Designing a minibinder against UPF0102 protein DRH89_03790

The starting design is a 64-residue helical minibinder that rests against strands, loops and helices of its target, UPF0102 protein DRH89_03790 from Candidatus Cloacimonadota, possibly shown here as just one domain. All structures and binding outcomes below are computed, and none has been measured.

Target sequence: MINNIKRIGTEGEKKAKDFLISNNYKIIKTNFHSPYGEIDIIAQDGEILVFIEVKTRSSDLDSALNSISISKRKKISKTASYFLSKNDAFYDVFTRFDVIIILNSRTHTSLKHIKEAFVPTF

Starting binder: MSLNLSDEEFREIVREVAREGNALEVARKYLESGKVESAEALMQKIAAFLMEASGDELERVFSQ

Modelled complex:
């Protein structure tokens, strides 16, 4: 049985993907893995290659789960560099790092897309 | 580097980021107006909040 945290994250990633498609993003990869970490969604917004972290939270039952450490943004940055090094089709494109927040409550789910949420750290 | 922002001032900035949908643009606005000394430091603080905050904290910010 997948624990609640993993299941909630998977549902949130699906909502984020559907939102991006409905906003004319082209999905390139989901759940991209590198030796340095993972990126939840890689997509194109026109000519811009966007690296997207999806955060799913519940306002009614958030536990004392460990927050994502500062090193997570560094891991995302390194994973983005890895992706670019393996995909010469994206040589010399502009990149962007976004966060999508899925917030679940008892009565509804909301989605906030924060573009350019952080700059890469290498 | 220090931002010299109260907790409430920072929460107001995050609300603005949520409304505008772009953290870099908001951070640059605050640098240009002189309210912060570093857009990069403000971006780091915003990113940390967005990625580390509890659902309760996020709901309080986004519900404004």
């Amino acid at each position: 049985m997948i624990n609640n945290i993993k299941r909630i994250g998977t549902e949130g990633e699906k909502k984020a993907k559907d939102f991006l498609i409905s906003n004319n993003y082209k999905i390139i990869k989901t759940n991209f893995h590198s030796p340095y970490g993972e990126i939840d969604i890689i997509a194109q917004d026109g000519e811009i290659l966007v690296f997207i972290e999806v955060k799913t939270r519940s306002s009614d039952l958030d536990s004392a789960l460990n927050s994502i450490s500062i090193s997570k943004r560094k891991k995302i940055s390194k994973t983005a560099s890895y992706f670019l090094s393996k995909n010469d089709a994206f040589y010399d494109v502009f990149t962007r790092f976004d966060v999508i927040i899925i917030l679940n409550s008892r009565t509804h789910t909301s989605l906030k897309h924060i573009k350019e949420a952080f700059v890469p750290t290498f | 580097m220090s931002l010299n922002l109260s907790d409430e001032e920072f929460r107001e900035i995050v609300r603005e980021v949520a409304r505008e949908g772009n953290a870099l643009e908001v951070a640059r606005k605050y640098l240009e107006s002189g309210k912060v000394e570093s857009a990069e430091a403000l971006m780091q603080k915003i990113a940390a909040f967005l990625m580390e905050a509890s659902g309760d904290e996020l709901e309080r910010v986004f519900s404004q």

Around the start of the binder's second helix, Gly21, Ala23 and Leu24 form backbone hydrogen bonds with the target's Lys115 and Glu116. On the third helix, Met43, Ala47, Leu50 and Met51 lie across a surface that includes the target's Arg73, Ile101, Ile114 and Phe118. The fourth helix sets Leu58 and Phe62 against the target's Ile101 and Leu103.

Every edit is made in the binder, and each mutant is compared with the parent sequence, meaning the best design up to that point.

What does Ser63→Asn do, at a fourth-helix position with no steady hold on the target?

Prediction: The edit is predicted to be tolerated, with no real gain, and the parent sequence stays. Asparagine finds no lasting partner either, so exchanging these polar side chains probably leaves the interface alone.

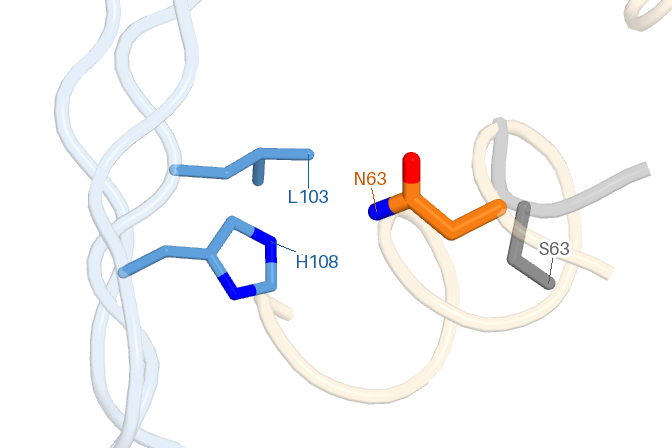
Ser63→Asn near the target's Leu103 and His108, with the old side chain gray, the new one orange and target residues blue. Throughout, dashed lines are the polar contacts of just the one model drawn; the text goes by what most predictions agree on, which may be fewer bonds.

How does Asp56→Glu fare, given that this fourth-helix aspartate only grazes the target's Ser59 and Asp60?

Prediction: Predicted binding is about the same, and the edit is not kept. The longer acid comes near the like charge of the target's Asp62, while binder Met51 picks up the target's Lys55. The two effects may be small or may cancel.

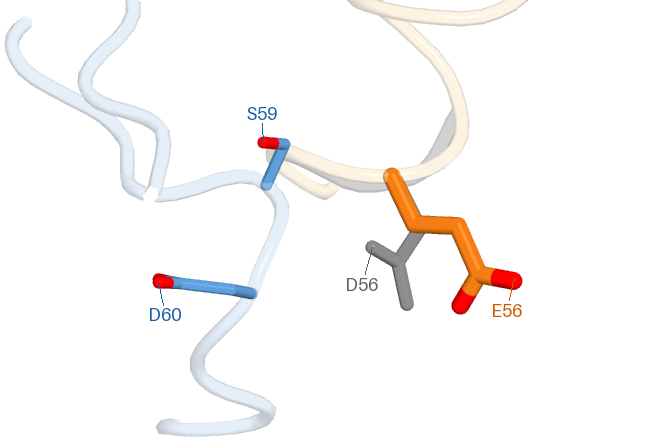
Asp56→Glu with the target's Ser59 and Asp60.

What about Ser54→Asp, in the loop before the fourth helix, where serine makes no stable target contact?

Prediction: The mutant is level with the parent sequence by the score and is set aside. The aspartate also has no steady partner, which suggests that its charge goes unused.

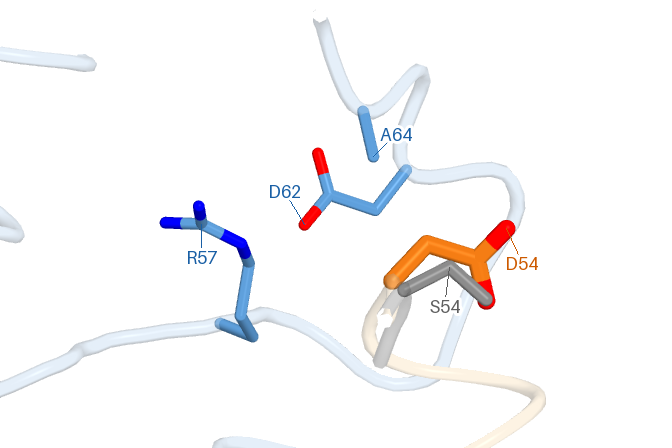
Ser54→Asp near the target's Arg57, Asp62 and Ala64.

On the third helix, Met43 rests against the target's Phe118. What follows from Met43→His?

Prediction: Predicted binding is stronger, and this mutant becomes the parent sequence. Histidine keeps the Phe118 contact, adds packing on the target's Ala117 and hydrogen-bonds to the backbone of its Glu116 and Ala117. Binder Leu50 also reaches that alanine. A ring with polar nitrogens seems to suit a spot where exposed backbone lies beside a hydrophobic side chain.

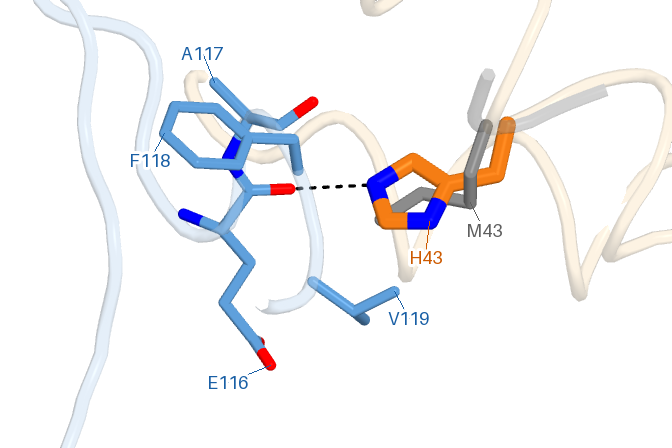
Met43→His with the target's Glu116, Ala117 and Phe118.

Ala23, early in the second helix, shares a backbone hydrogen bond with the target's Lys115. What is the effect of Ala23→Pro?

Prediction: The edit is predicted to be damaging and is dropped. Proline touches the target's Ile114, Glu116 and Ala117, but the bond to Lys115 disappears, as does the backbone bond from binder Leu24 to the target's Glu116. Proline has no amide hydrogen to donate, and its ring probably disturbs the neighboring backbone pairing too.

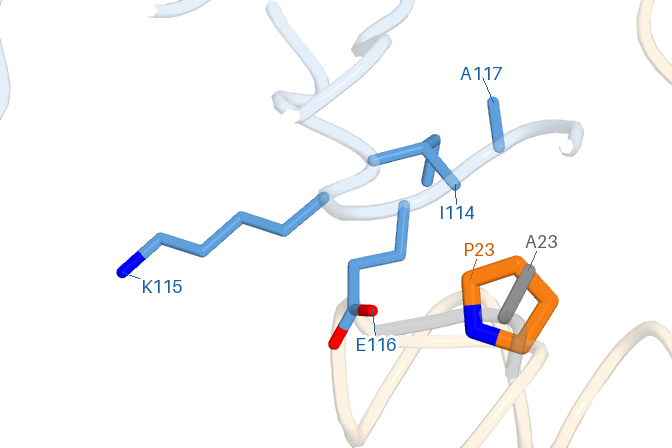
Ala23→Pro beside the target's Ile114 through Ala117.

What comes of Phe62→Ile, where the fourth-helix ring lies on the target's Ile101 and Lys112?

Prediction: This mutant is superior by the score and takes over as the parent sequence. Isoleucine retains only the Lys112 contact, and binder Leu58 lets go of the target's Arg57 and Leu103. However, binder Asp56 gains a salt bridge to the target's Arg57, binder Gly55 a backbone hydrogen bond to its Asp60, and binder Met51 packing on its Phe118. The smaller side chain may let the helix settle differently, making the benefit indirect.

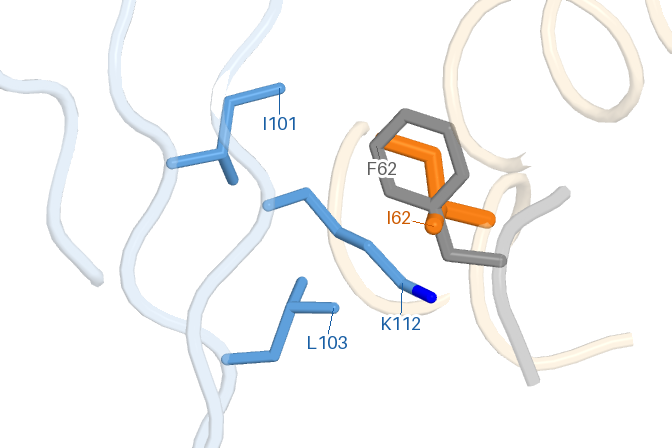
Phe62→Ile with the target's Ile101, Leu103 and Lys112.

Leu50, on the third helix, nestles against the target's Ile114 and Ala117. How does Leu50→Phe compare?

Prediction: Predicted binding is much weaker, so leucine stays. The ring contacts the target's Ile101 and Ile114 and leaves Ala117. The fourth helix's contacts shift as well, with binder Gly55 losing its bond to the target's Asp60. The site likely depends on leucine's shape, which a broad, rigid ring cannot reproduce.

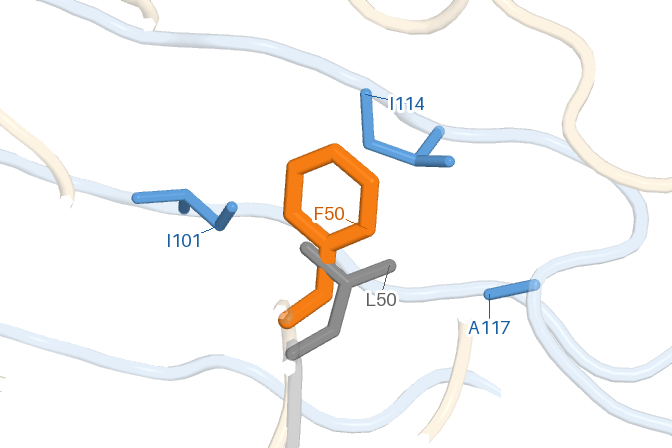
Leu50→Phe with the target's Ile101, Ile114 and Ala117.

Its neighbor Met51 packs against the target's Glu53, Lys72, Arg73 and Phe118, and its backbone bonds to the target's Lys55. What does Met51→Ser do?

Prediction: The mutant is inferior by the score and is not carried forward. Serine preserves the backbone bond but packs only against Arg73, and the link from binder Gly55 to the target's Asp60 is lost. So short a side chain probably leaves this pocket underfilled.

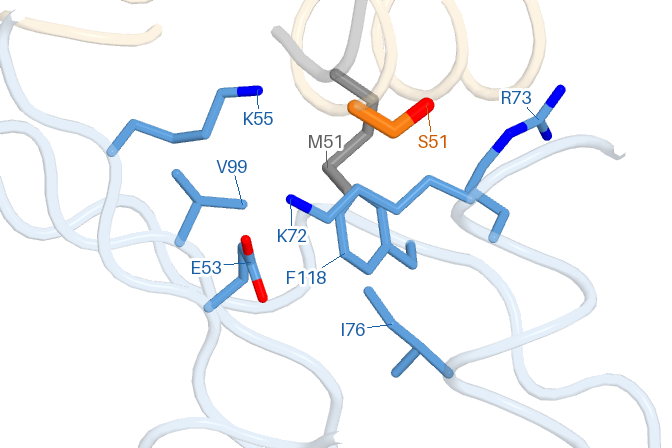
Met51→Ser among the target's Glu53, Lys72, Arg73 and Phe118.

What happens when Leu58→Phe and Glu59→Lys come together? On the fourth helix, the leucine touches the target's Lys55 and Ile101, and the glutamate its Leu103.

Prediction: The pair is predicted to be severely damaging, and neither edit is kept. Phe58 lies on the target's Arg57, Ile101 and Leu103, while Lys59 hydrogen-bonds to its Ser59. The backbone bonds of binder Ala53 and Gly55 switch partners, and binder Met51 leaves the target's Phe118. Added bulk or reversed charge could be displacing this segment, but the two cannot be separated.

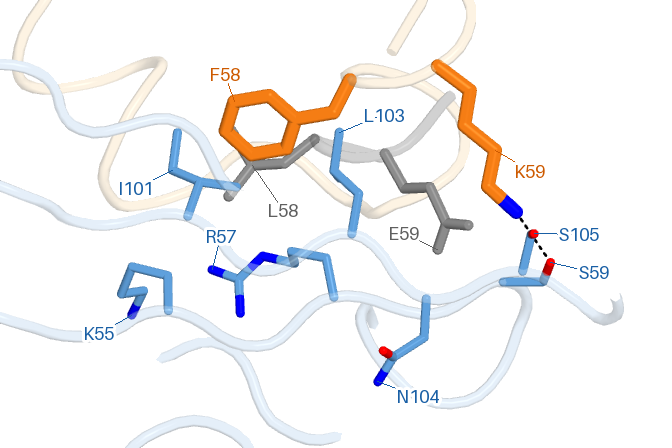
Leu58→Phe and Glu59→Lys with target residues including Lys55, Arg57, Ser59, Ile101 and Leu103.

How about Gly21→Ser with Leu50→Ile? The loop glycine pairs with the backbone of the target's Lys115, and the leucine contacts its Ile114 and Ala117.

Prediction: Predicted binding is weaker, leaving the parent sequence in place. Ser21 maintains the backbone bond, whereas Ile50 packs on the target's Val99 and Ile101 instead. The salt bridge from binder Asp56 to the target's Arg57 breaks. A shape preference at position 50 would fit, although serine might equally strain a loop that favors glycine.

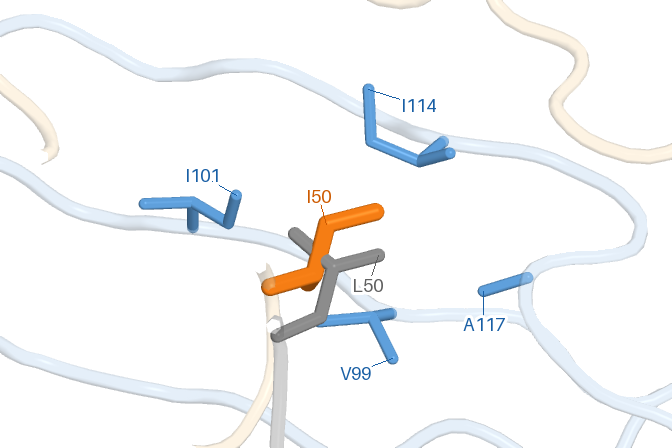
Leu50→Ile with the target's Val99, Ile101, Ile114 and Ala117.

Glu52, on the third helix, touches the target's Ser69, while Asp56 has a salt bridge to its Arg57 and a backbone bond to its Asp60. What is the result of Glu52→Tyr with Asp56→Arg?

Prediction: By the score this mutant is inferior, and it is discarded. Tyrosine stays on Ser69 and adds a hydrogen bond to its backbone, but Arg56 only brushes the target's Ser59 and Asp60. Losing the salt bridge is a plausible cost, though neither edit is tested alone.

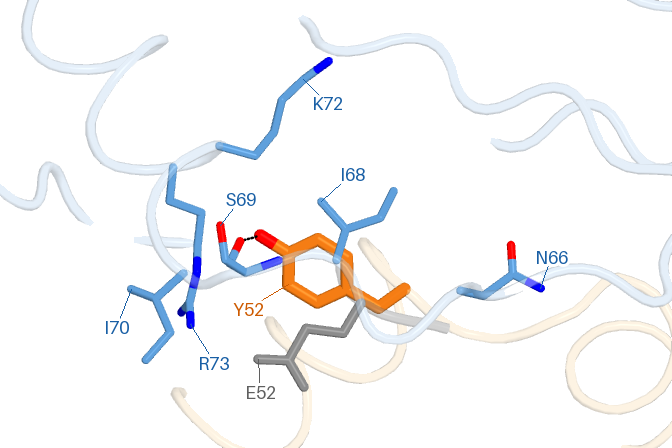
Glu52→Tyr with target residues including Ile68, Ser69, Lys72 and Arg73.

Glu25, on the second helix, sits near the like charge of the target's Glu116. What does Glu25→Asp change?

Prediction: Predicted binding hardly moves, and glutamate is retained. Aspartate is shorter but still negative and still close to Glu116, so any repulsion presumably persists.

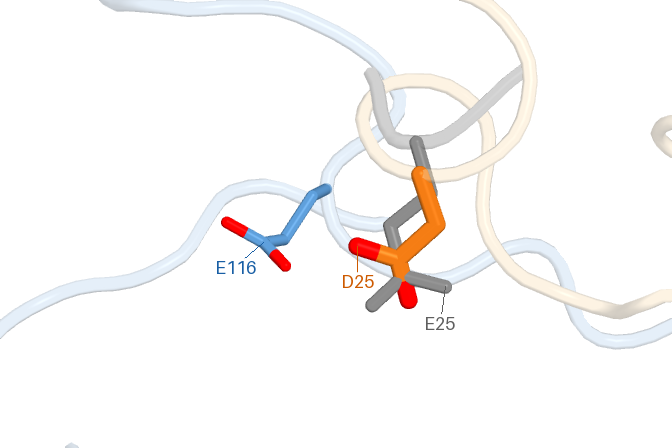
Glu25→Asp beside the target's Glu116.

What about Met51→Phe, with the methionine still against the target's Glu53, Lys72, Arg73 and Phe118 and backbone-bonded to its Lys55?

Prediction: The edit is predicted to be advantageous and joins the parent sequence. Phenylalanine keeps those contacts and extends to the target's Ser69, Ile76 and Val99, although binder Leu50 slips off the target's Ala117. Together with the serine result, this suggests a roomy pocket that rewards a large hydrophobic side chain.

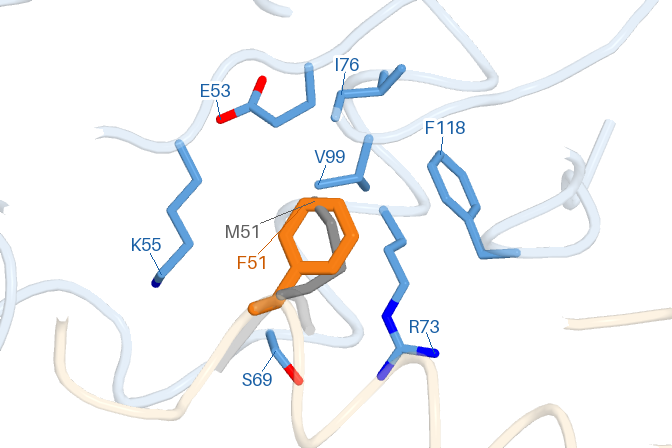
Met51→Phe among the target's Glu53, Ser69, Arg73, Ile76, Val99 and Phe118.

Ala48, on the third helix, scarcely reaches the target's Ser69 and Arg73. How does Ala48→Asp fare?

Prediction: The mutant ties with the parent sequence by the score and is not adopted. Aspartate forms a salt bridge with Arg73, but binder Gln44 loses its hydrogen bond to that arginine. One polar interaction appears simply to replace another.

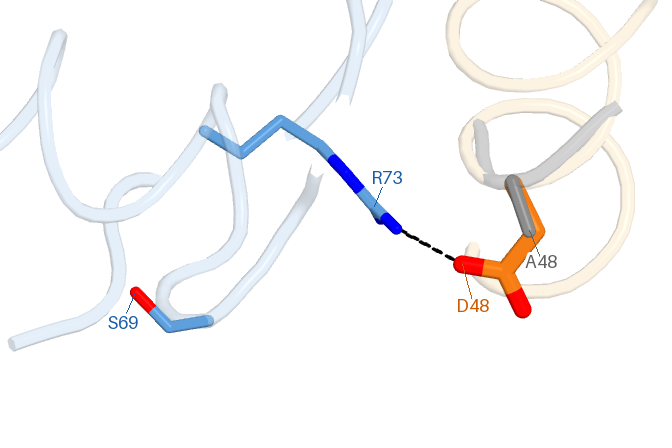
Ala48→Asp with the target's Ser69 and Arg73.

And if Gln44→Glu accompanies Ala48→Asp? In the parent sequence, the glutamine hydrogen-bonds to the target's Arg73, and the alanine, a helical turn away, lightly touches its Ser69 and Arg73.

Prediction: Together the edits give stronger predicted binding, and both are carried forward. Each acid forms a salt bridge with Arg73, and Asp48 also packs against and hydrogen-bonds to Ser69. Binder Glu52 gains contact with the target's Ile68 and a bond to its Ser69 backbone. Since Asp48 alone is neutral, Glu44 seems to make the difference, perhaps by letting both positions share the arginine. Whether Glu44 would suffice alone is untested.

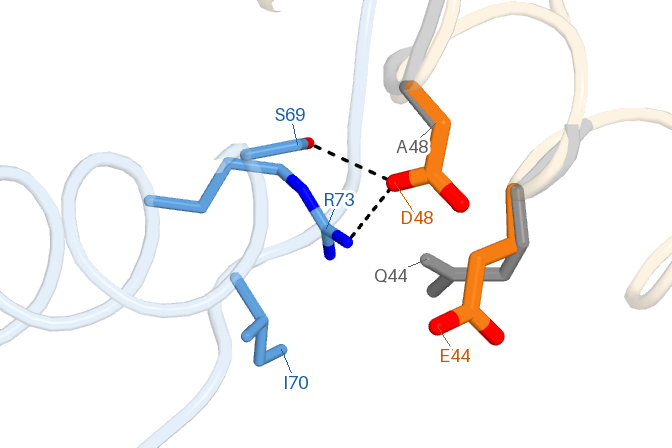
Gln44→Glu and Ala48→Asp with the target's Ser69, Ile70 and Arg73.

What does Glu25→Asp do in this parent sequence, where the glutamate still lies near the target's Glu116?

Prediction: Again the edit is predicted to be tolerated without benefit, and it is left out. The like charges remain close, and binder Glu52 loses its touch on the target's Ile68 at no evident cost.

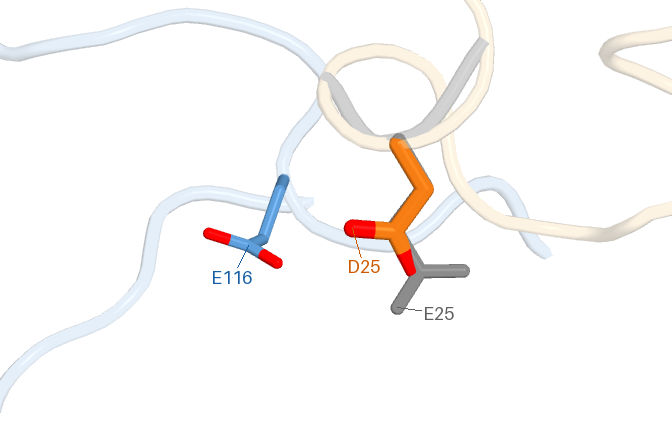
Glu25→Asp and the target's Glu116.

Ile62 now leans on the target's Leu103 and Lys112. What is the effect of Ile62→Leu?

Prediction: Predicted binding is essentially unchanged, so isoleucine remains. Leucine keeps Leu103 and trades Lys112 for the target's Ile101. This patch appears to accept either medium-sized aliphatic side chain.

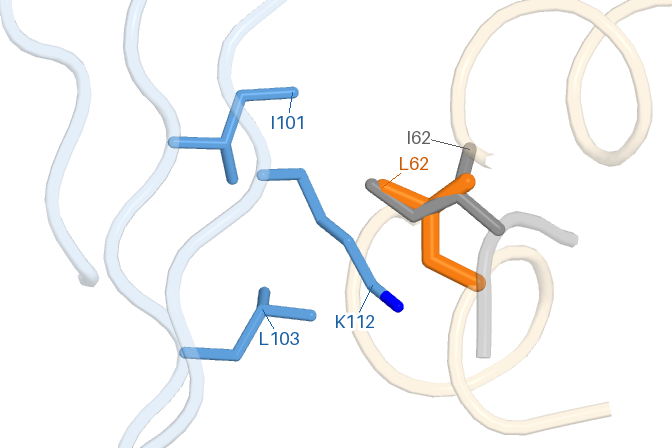
Ile62→Leu with the target's Ile101, Leu103 and Lys112.

What follows from Ala23→Trp, at the alanine whose backbone bonds to the target's Lys115?

Prediction: The mutant is far inferior by the score, and alanine stays. Tryptophan packs on the target's Glu116 and bonds to its backbone, but the Lys115 bond is gone. Binder Asn22 loses its hydrogen bond to Glu116, and binder Val17 comes off the target's Ile114. As with proline, new contacts seem unable to make up for disrupted backbone pairing, here probably caused by bulk.

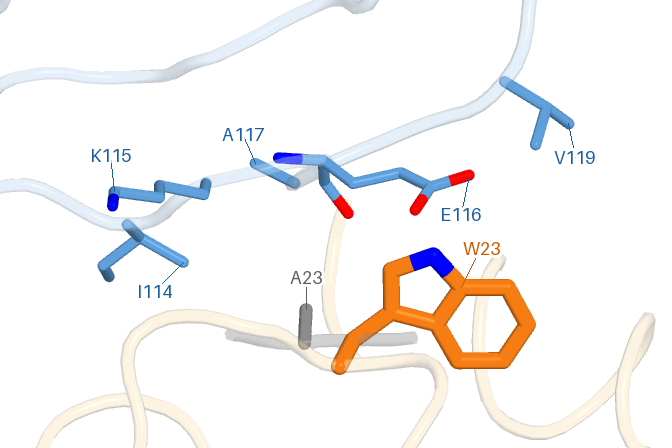
Ala23→Trp with the target's Ile114, Lys115, Glu116, Ala117 and Val119.

The best design overall carries Met43→His, Gln44→Glu, Ala48→Asp, Met51→Phe and Phe62→Ile. Its predicted binding is much stronger than that of the starting design, and its interface is modelled with confidence.

Final binder: MSLNLSDEEFREIVREVAREGNALEVARKYLESGKVESAEALHEKIADFLFEASGDELERVISQ

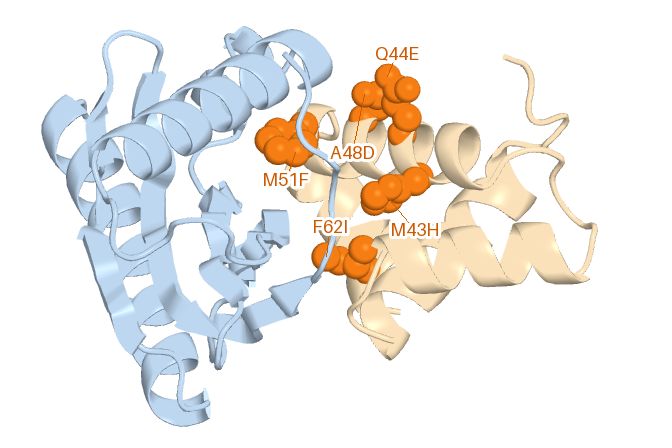
The whole final complex, with the target pale blue, the binder pale orange and side chains that differ from the start as orange spheres.

What does this target want from a binder? The predictions favor intact backbone pairing between binder residues 21 to 24 and the target's Lys115 and Glu116, with a small alanine at 23. On the third helix, they favor histidine at 43 to bond to the target's backbone beside Phe118, acids at both 44 and 48 around its Arg73, and leucine at 50 against its Ile114. Position 51 does best with a large aromatic ring reaching the target's Ile76, Val99 and Phe118, while 62 prefers isoleucine or leucine near its Leu103.

The predictions argue against proline or tryptophan at binder position 23, phenylalanine at 50 and serine at 51. Caution also applies to Phe58 with Lys59, Ser21 with Ile50, and Tyr52 with Arg56, each tested only as a pair. The polar swaps tried singly at 25, 54, 56 and 63 offer no predicted gain.